# Stepwise edits to an antibody Fv against a Streptomyces PASTA domain-containing protein

Target, from a Streptomyces PASTA domain-containing protein: MRKGPILTLATVIALLALSQHAGKQTAELPDLHGMTLRRAQLTAREAGFRQLAGEDALGRHRVPLAGTHWTVCSQQPPPARHGITTLVTVRVVKTNERCPNPLTVGR

Starting Fv, numbered sequentially along its heavy (H:) and light (L:) chains: VH: QVQLVQSGAEVKKPGASVKVSCKAFGYTFNDYPMHWVRQAPGQGLEWVGWIYDSGGFGNYAQKFQGRVTMTRDTSISTAYMELSRLRSDDTAVYYCAREVHFEDRDFAMDYWGQGTMVTVSS VL: DIQMTQSPSSVSASVGDRVTIACRASQRIGNDLNWYQQRPGKAPQLLIYAASNLHSGVPSRFSGSGSGTDFTLTINSLQPEDFATYYCQQHIDLPYTFGGGTKLEIK

A model of the two together, with the target as the first chain:
């Protein structure tokens, strides 16, 4: 740690405890399948996860900016308890498109 | 200056179909989804569905599924909504509305057509 | 479907009054809420997006607040042109749904 303002032992201990606690925190990741991307983002955030990323399930490299126009086909990691710093990735289609075969999207 | 101009009022009998048009001016038509919203006399607003591309199916509220078709003709910047097997409770003003996005997080219907009255009576 | 409940259904007020209109979602919607103004015989117009952001050209006497399920539109110092019907609308899940409206009338 860079030596700047004087840090007390208690402050250093508190900073280390916060770092270790953050790395150990877990939360239940819900099943996000069938949600709009906006609902999935909200649901994951309220469950305690810090990041959720959407990617085009059809391989067309579209950027899913308007989340209510996109529907979740699959997620990684699957619904279960995970560390809150885990990147949640969802594969999405536009809401008027059909999801790819579940065996090919790795759910 | 964005403007949406809709086709004129229609009077139909039960069982018929109606096709409402919405011509867009003043923006890149293909870049924005088009919504359709209806309002029965003295009632609130009801979302019917939206269409984004000219080759795809629209996304429709379940109560209209099977009776509504939304299409676009990008060569004339015009959106269409067709409602079939009309009933008296389909009597309403039908609006087209453009979707706009704000800073990647939210969108709203910022410009609306003037509305098209569809009256279904025997 | 998400039900959007507005209250009151109507309100009578005078020019210069302060009015509040409530909107409640049947499920959490984050900040994915818009407010529209509809004057008699006219199409709706966008007033507020993302719960609290004024659309371009909307007077500062309008404000929106809330998140989650409970939202409020406030109009400070009513003007004659503010007598209209106001609708909230969620856009987190399909189908998009509107509140039943609140009619603001001259006392």
């Amino acid at each position: 740690m860079r030596k700047g303002p004087i840090l007390t032992l208690a402050t250093v201990i508190a900073l280390l405890a916060l770092s270790q606690h953050a790395g150990k925190q877990t939360a239940e990741l819900p099943d996000l399948h069938g949600m709009t991307l906006r609902r999935a983002q909200l649901t994951a955030r309220e469950a305690g996860f810090r990041q959720l990323a959407g990617e085009d399930a059809l391989g067309r490299h579209r950027v899913p900016l308007a989340g209510t126009h996109w529907t979740v086909c699959s997620q990684q990691p699957p619904p279960a308890r995970h560390g809150i710093t885990t990147l949640v990735t969802v594969r999405v289609v536009k809401t008027n498109e059909r999801c790819p075969n579940p065996l090919t999207v790795g759910r | 200056q964005v403007q949406l101009v809709q086709s004129g009022a229609e009077v139909k009998k039960p069982g018929a179909s109606v096709k409402v048009s919405c011509k867009a001016f003043g923006y890149t038509f293909n870049d924005y989804p088009m919504h359709w919203v209806r309002q029965a006399p003295g009632q609130g607003l009801e979302w019917v569905g939206w269409i984004y591309d000219s080759g795809g199916f629209g996304n429709y509220a379940q109560k209209f599924q099977g009776r509504v078709t939304m299409t676009r003709d990008t060569s004339i910047s015009t959106a269409y909504m067709e409602l079939s097997r009309l009933r008296s409770d389909d009597t309403a003003v039908y609006y087209c509305a453009r979707e706009v996005h704000f800073e990647d997080r939210d969108f709203a219907m910022d410009y609306w057509g003037q509305g098209t009255m569809v009256t279904v009576s025997s | 479907d998400i039900q959007m409940t507005q209250s009151p259904s109507s309100v009578s007020a005078s020019v210069g009054d302060r009015v509040t209109i409530a909107c409640r979602a049947s499920q959490r919607i984050g900040n994915d809420l818009n407010w529209y103004q509809q004057r008699p015989g006219k199409a709706p117009q966008l007033l507020i997006y993302a719960a609290s952001n004024l659309h371009s050209g909307v007077p500062s006497r309008f404000s929106g607040s809330g998140s989650g399920t409970d939202f409020t539109l406030t109009i400070n110092s009513l003007q004659p042109e503010d007598f209209a019907t106001y609708y909230c609308q969620q856009h987190i899940d399909l189908p998009y749904t509107f509140g039943g409206g609140t009619k603001l009338e001259i006392k």

All structures and binding outcomes here were computed predictions, and none was tested by experiment.

## Step 1: L:R28E

L:R28E was predicted to bind far worse than the starting design. In CDR-L1, the arginine had formed a salt bridge with target E46 and a backbone hydrogen bond to R39 (target residues carry no prefix). The variant could not be placed reliably on the target, plausibly because glutamate turned the attraction to E46 into repulsion. The starting design remained the running best.

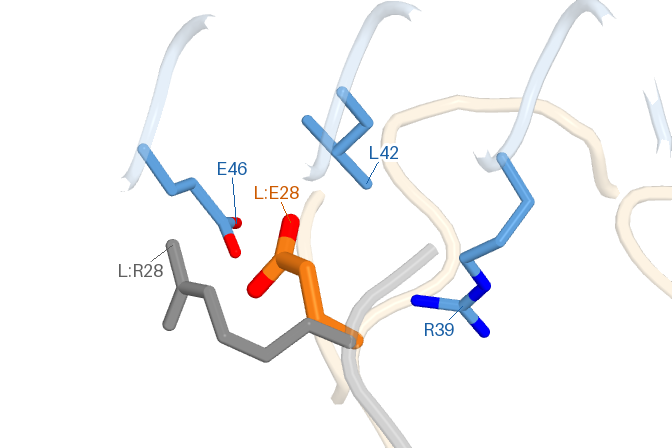
L:R28E beside target R39, L42 and E46, with the old side chain gray, the new one orange and target residues blue. Here and below, any dashes link polar atoms that lie close in one sampled model; the discussion ignores those that don't recur across predictions.

## Step 2: H:Y52W+H:N59T+L:D32R+L:H91N

Predicted binding was much worse with H:Y52W+H:N59T+L:D32R+L:H91N, and no dependable complex emerged. In CDR-H2, H:Y52 had rested against K94 and H:N59 against T95, while L:H91 had only grazed T68. L:D32 had paired with R38, making its charge reversal a reasonable suspect, although no edit was isolated.

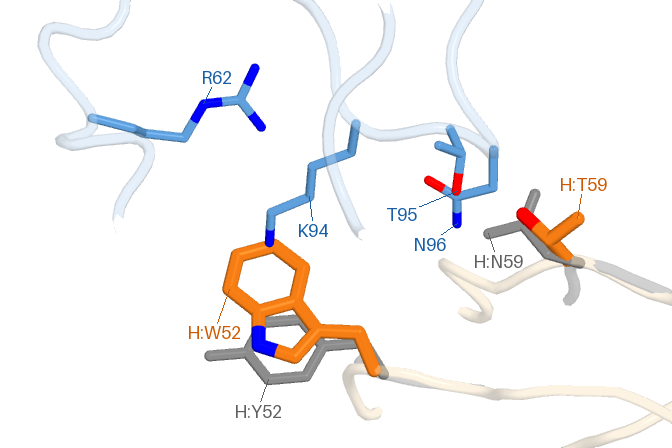
H:Y52W+H:N59T laid onto the earlier design's pose, near target R62, K94, T95 and N96.

## Step 3: H:D104L+H:F107I+L:R28Y+L:L94I

The combination H:D104L+H:F107I+L:R28Y+L:L94I was predicted to bind far worse, with its placement uncertain. The two CDR-H3 residues had made only glancing contact with L65 and T68, and L:L94 had leaned on T95. Tyrosine could not supply the positive charge that L:R28 had offered E46, which may have contributed.

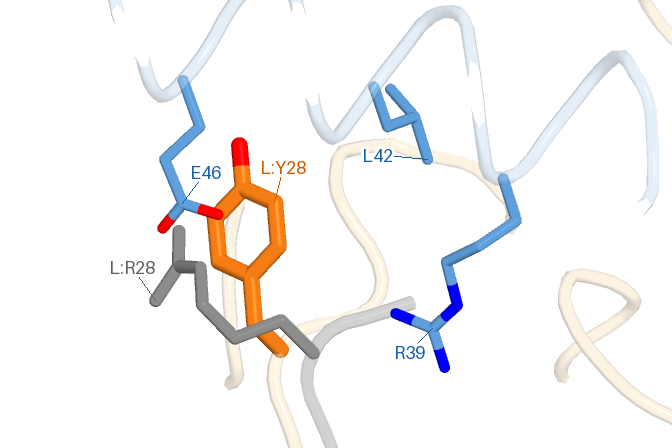
L:R28Y with target R39, L42 and E46.

## Step 4: H:D53L+H:G56S+L:D93R+L:Y96F

With H:D53L+H:G56S+L:D93R+L:Y96F, the Fv was predicted to bind much worse and found no convincing orientation. Both heavy-chain positions had merely brushed N96. The CDR-L3 edits looked more costly: L:D93R put a positive charge where aspartate had paired with R39, and L:Y96F removed the hydroxyl that had bonded to T68.

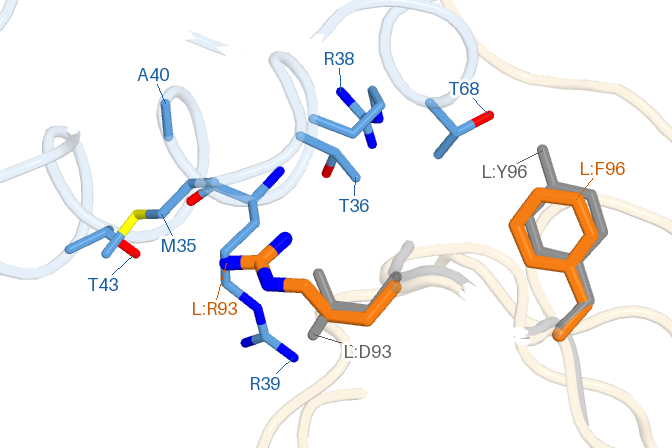
L:D93R+L:Y96F superimposed on the earlier pose, near target T36, R38, R39 and T68.

## Step 5: H:G58T+H:R105E

H:G58T+H:R105E was predicted to bind better and became the running best. In CDR-H2, H:T58 skimmed N96 just as glycine had. In CDR-H3, H:E105 lightly touched R38 and Q41, whereas the arginine had held no lasting contact.

Elsewhere, H:F57 and H:N59 settled against target H69, and H:N59 replaced H:E99 as its hydrogen-bond partner, while L:Y96 lost its bond to T68. The benefit may have come from this rearrangement, but could not be assigned to either edit.

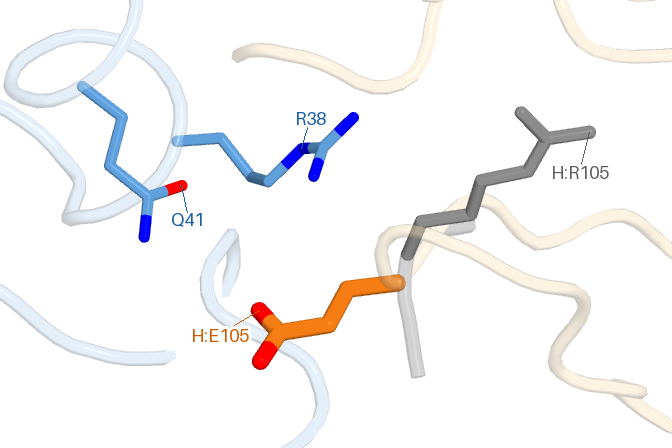
H:R105E beside target R38 and Q41.

## Step 6: H:F107Y+L:G30D+L:I92L+L:L94Y

Against the new running best, H:F107Y+L:G30D+L:I92L+L:L94Y was predicted to bind far worse. In CDR-L3, L:I92 had fitted against R38, R39 and L42 on a target helix, and L:L94 against T68 and H69. The other two positions had scarcely met the target. Altered branching and added bulk may have spoiled the fit, but there was no reliable structure to check.

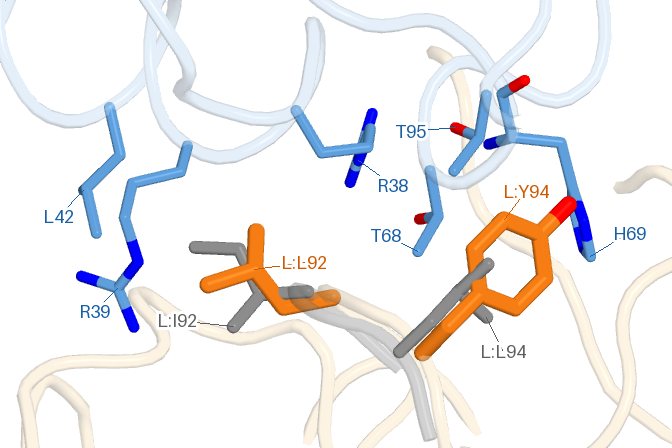
L:I92L+L:L94Y laid onto the earlier pose, with target R38, R39, L42, T68, H69 and T95.

## Step 7: H:F57S+H:D104Y+H:E105W+L:R28N

H:F57S+H:D104Y+H:E105W+L:R28N gave much worse predicted binding and an unresolved interface. H:F57 had covered H69, K94 and N96, H:D104 had made a backbone hydrogen bond to R38, and H:E105 had been peripheral. Losing the salt bridge from L:R28 to E46 was one possible cause among several.

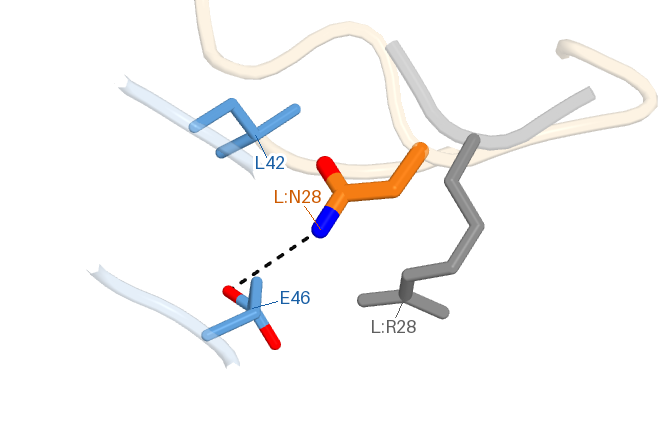
L:R28N near target L42 and E46.

## Step 8: H:F57D+H:E105G+L:R28S+L:G30D

The variant H:F57D+H:E105G+L:R28S+L:G30D was predicted to bind far worse and could not be positioned with confidence. It gave up both the ring lying against H69 and the arginine paired with E46. CDR-L1 also became more negative near that glutamate, which was probably unfavorable.

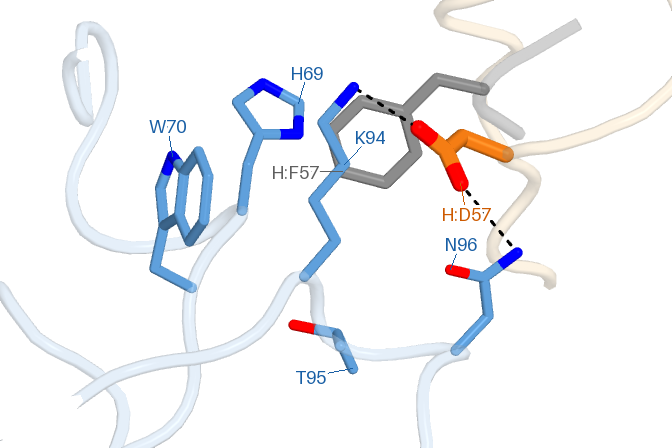
H:F57D among target H69, W70, K94, T95 and N96.

## Step 9: H:D53Q+L:G30W

The pair H:D53Q+L:G30W was predicted to bind much worse. Where glycine had just reached L42, tryptophan spread over L42, T43 and E46. However, H:D53Q removed a salt bridge to K94, and packing was lost between L:R28 and E46 and from H:F57 and H:N59 onto H69. The added surface apparently did not repay those losses.

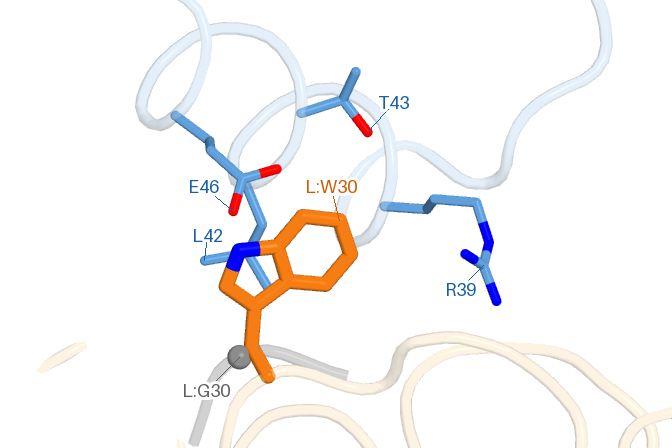
L:G30W with target R39, L42, T43 and E46.

## Step 10: H:F57T+L:G30D+L:D93Y+L:L94W

Binding was predicted to be far worse for H:F57T+L:G30D+L:D93Y+L:L94W, which yielded no trustworthy arrangement. L:D93 had held T36 by a hydrogen bond and R39 by a salt bridge, and neutral tyrosine could not preserve that charge pair. Shrinking H:F57 and enlarging L:L94 may also have disturbed the packing around H69.

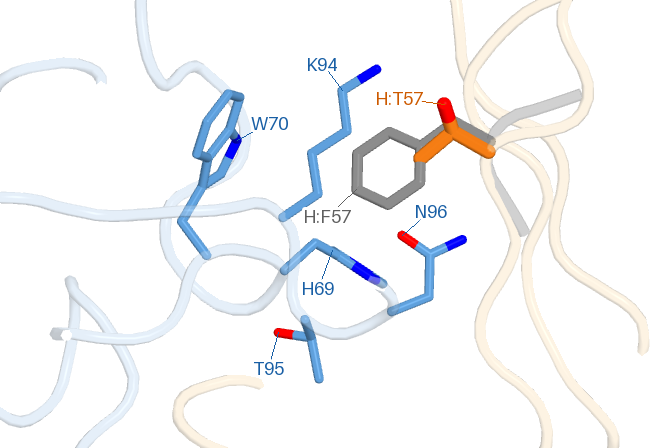
H:F57T overlaid on the earlier pose, near target H69, W70, K94, T95 and N96.

## Step 11: L:G30T

On its own, L:G30T was predicted to bind far worse, leaving the binding geometry uncertain. The glycine's faint contact with L42 did not explain so large an effect. CDR-L1 may have needed a backbone shape or close approach that glycine allows and a branched side chain hinders.

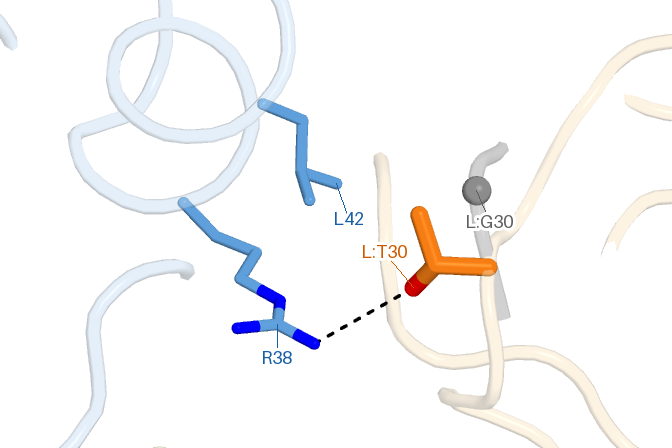
L:G30T beside target R38 and L42.

## Step 12: L:D32E

L:D32E was predicted to bind much worse. Glutamate kept this CDR-L1 position's salt bridge to R38, but H:F57 and H:N59 lost their hold on H69, which regained its hydrogen bond from H:E99. The extra methylene perhaps shifted the whole Fv, suggesting that length mattered here as well as charge.

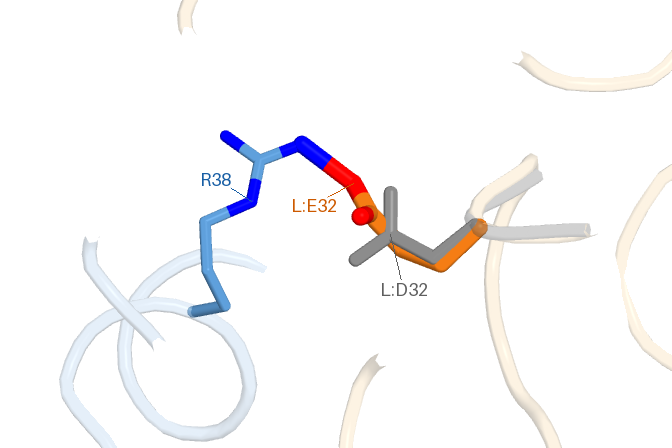
L:D32E and target R38.

## Step 13: H:W50Y+L:D32Y+L:I92Q+L:L94N

The Fv carrying H:W50Y+L:D32Y+L:I92Q+L:L94N was predicted to bind far worse, without a well-defined complex. The edits shrank the ring against H69, removed a charge partner of R38 and made two hydrophobic CDR-L3 residues polar. Those two had lain against the R38 to L42 stretch and against T68 and H69, where amides were probably poor substitutes.

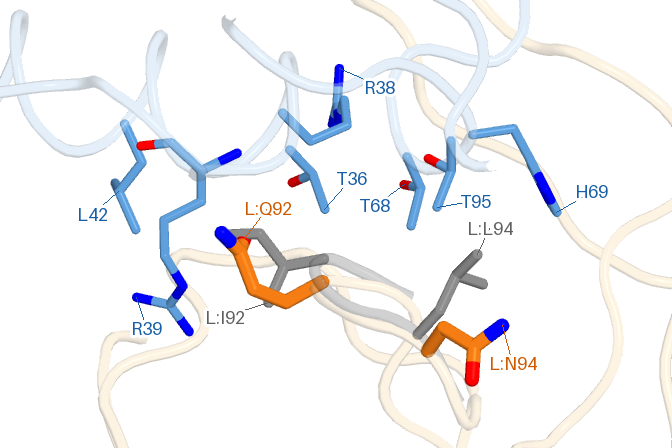
L:I92Q+L:L94N laid onto the earlier pose, with target R38, R39, L42, T68 and H69.

## Step 14: L:G30Y

L:G30Y was predicted to bind worse. Unlike glycine, tyrosine lay firmly against L42 and E46 and hydrogen-bonded to T43 and E46. H:F57 also reached W70, and H:D104 paired with R45. In exchange, H:D53 lost its salt bridge to K94, and packing of H:N59 on H69 and H:H101 on A66 disappeared. The new hydrogen bonds may have offset part of the cost of replacing glycine, but the step 5 design remained the running best.

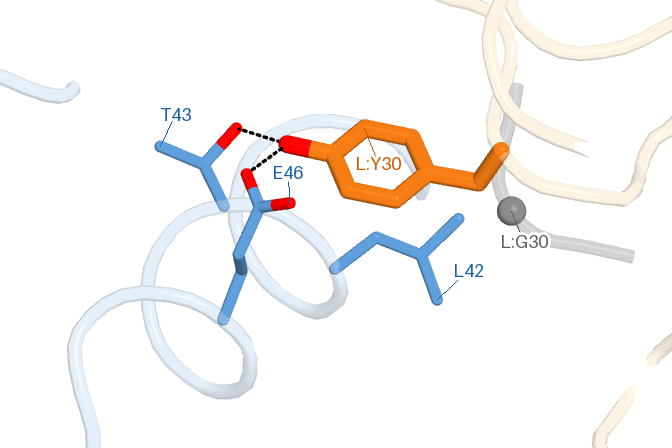
L:G30Y with target L42, T43 and E46.

## Step 15: H:H101N

With H:H101N, the Fv was predicted to bind better, and the edit was carried forward. The CDR-H3 histidine had rested on A66, whereas asparagine made no persistent target contact. H:F107 now met A66, H:E105 hydrogen-bonded to the backbone of G67, and H:F57 reached W70. The smaller side chain may have let its neighbors settle, outweighing the loss of the H:D53 salt bridge to K94 and of H:N59 packing on H69.

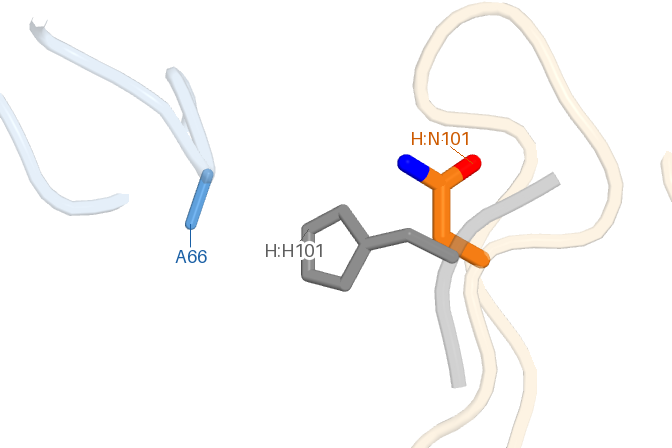
H:H101N beside target A66.

## Step 16: H:G55D+H:F57S+H:E105R+L:H91N

H:G55D+H:F57S+H:E105R+L:H91N was predicted to bind better and took over as the running best. In CDR-H2, H:D55 formed a salt bridge with K94 that glycine could not, though it sat near the like-charged E97. H:S57 gave up the ring's packing on H69, W70 and K94, while H:P33 and H:E99 gained contacts with H69, and H:Y52 with K94.

The restored H:R105 kept the backbone hydrogen bond to R38 and traded contacts with A66 and G67 for packing on L65. L:N91 retained histidine's backbone bond to T68. Contacts from H:W50 to A66, H:N59 to H69 and H:D104 to R38 were lost. No single edit could be credited, and H:F57S and L:H91N had both appeared in rejected combinations, so a group's result was a poor guide to each member.

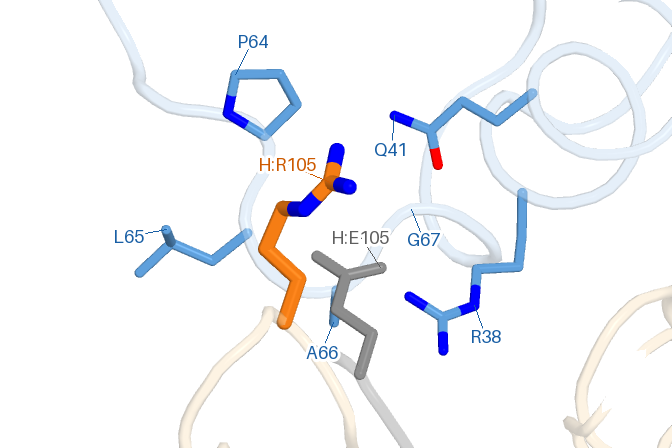
H:E105R near target R38, Q41, L65, A66 and G67.

## Step 17: H:S57W+H:N101L+H:D106K+L:R28Y

Far worse binding was predicted for H:S57W+H:N101L+H:D106K+L:R28Y, whose position on the target was unclear. H:S57 and H:N101 had made only light contacts, but H:D106 had paired with R38 and L:R28 with E46. Removing both salt bridges while placing lysine near R38 was a likely explanation.

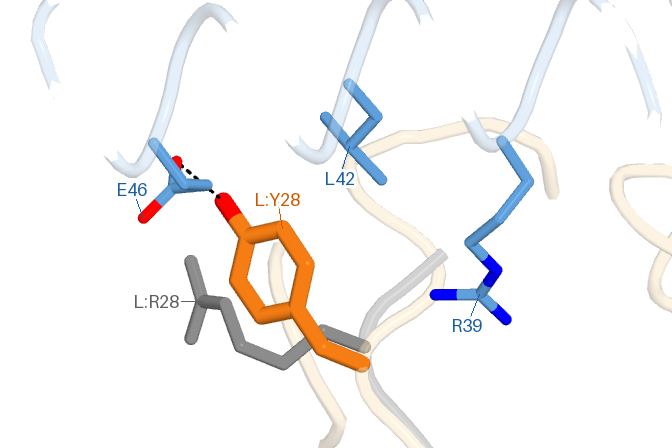
L:R28Y beside target R39, L42 and E46.

## Step 18: H:D106W+L:Y96H

H:D106W+L:Y96H was predicted to bind much worse and was not kept. Tryptophan lay against R38 in place of aspartate's salt bridge, while histidine preserved tyrosine's packing on T68. H:D104 gained contact with L65, but backbone hydrogen bonds from H:R105 to R38 and from L:I92 to T68 vanished. Packing seemed a poor replacement for charge, although L:Y96H may have shared the cost.

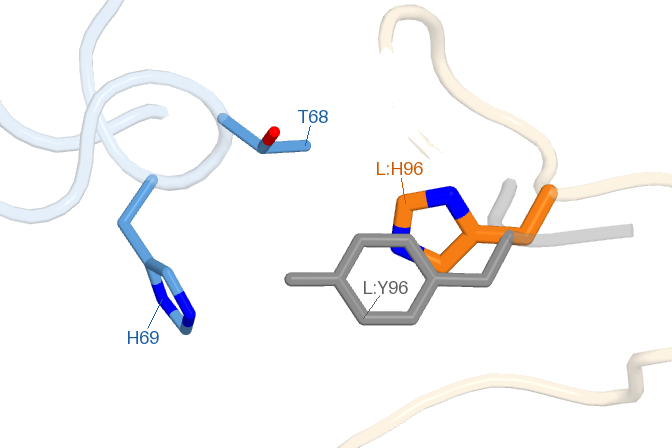
L:Y96H with target T68 and H69.

## The resulting design

The step 16 design ranked highest and was predicted to bind far better than the start. Its net edits were H:G55D+H:F57S+H:G58T+H:H101N+L:H91N, with H:R105 back as it began.

Final sequences: VH: QVQLVQSGAEVKKPGASVKVSCKAFGYTFNDYPMHWVRQAPGQGLEWVGWIYDSDGSTNYAQKFQGRVTMTRDTSISTAYMELSRLRSDDTAVYYCAREVNFEDRDFAMDYWGQGTMVTVSS VL: DIQMTQSPSSVSASVGDRVTIACRASQRIGNDLNWYQQRPGKAPQLLIYAASNLHSGVPSRFSGSGSGTDFTLTINSLQPEDFATYYCQQNIDLPYTFGGGTKLEIK

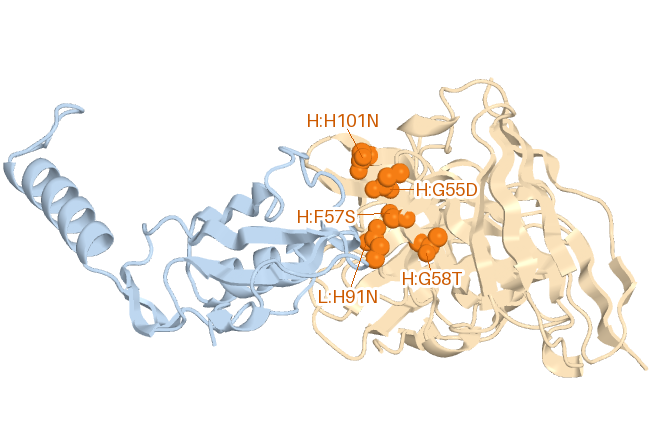
The whole final complex, with the target pale blue, the binder pale orange and side chains that differ from the start as orange spheres.

## What this target wants from a binder

The predictions favored complementary charges along the target helix bearing R38, R39 and E46. Aspartates L:D32 and H:D106 faced R38, L:D93 faced R39, and L:R28 faced E46, while hydrophobic L:I92 fitted against R38, R39 and L42. Single edits supported keeping L:R28, L:G30 and L:D32; the case for the others rested on contacts and combined edits.

Around T68 and H69, the preferred design offered aromatic and aliphatic surfaces from H:P33, H:W50, H:Y52, H:F107, L:L94 and L:Y96, with hydrogen bonds from H:E99 and the CDR-L3 backbone. Acidic H:D55 met K94, and polar H:N59 met T95. Asparagine was favored over histidine at H:101, whereas H:57 did not have to be aromatic and H:105 showed no clear charge preference.

The predictions argued against reversing or removing the charges facing the helix, lengthening L:D32, or replacing L:G30, even with a residue that added contacts of its own.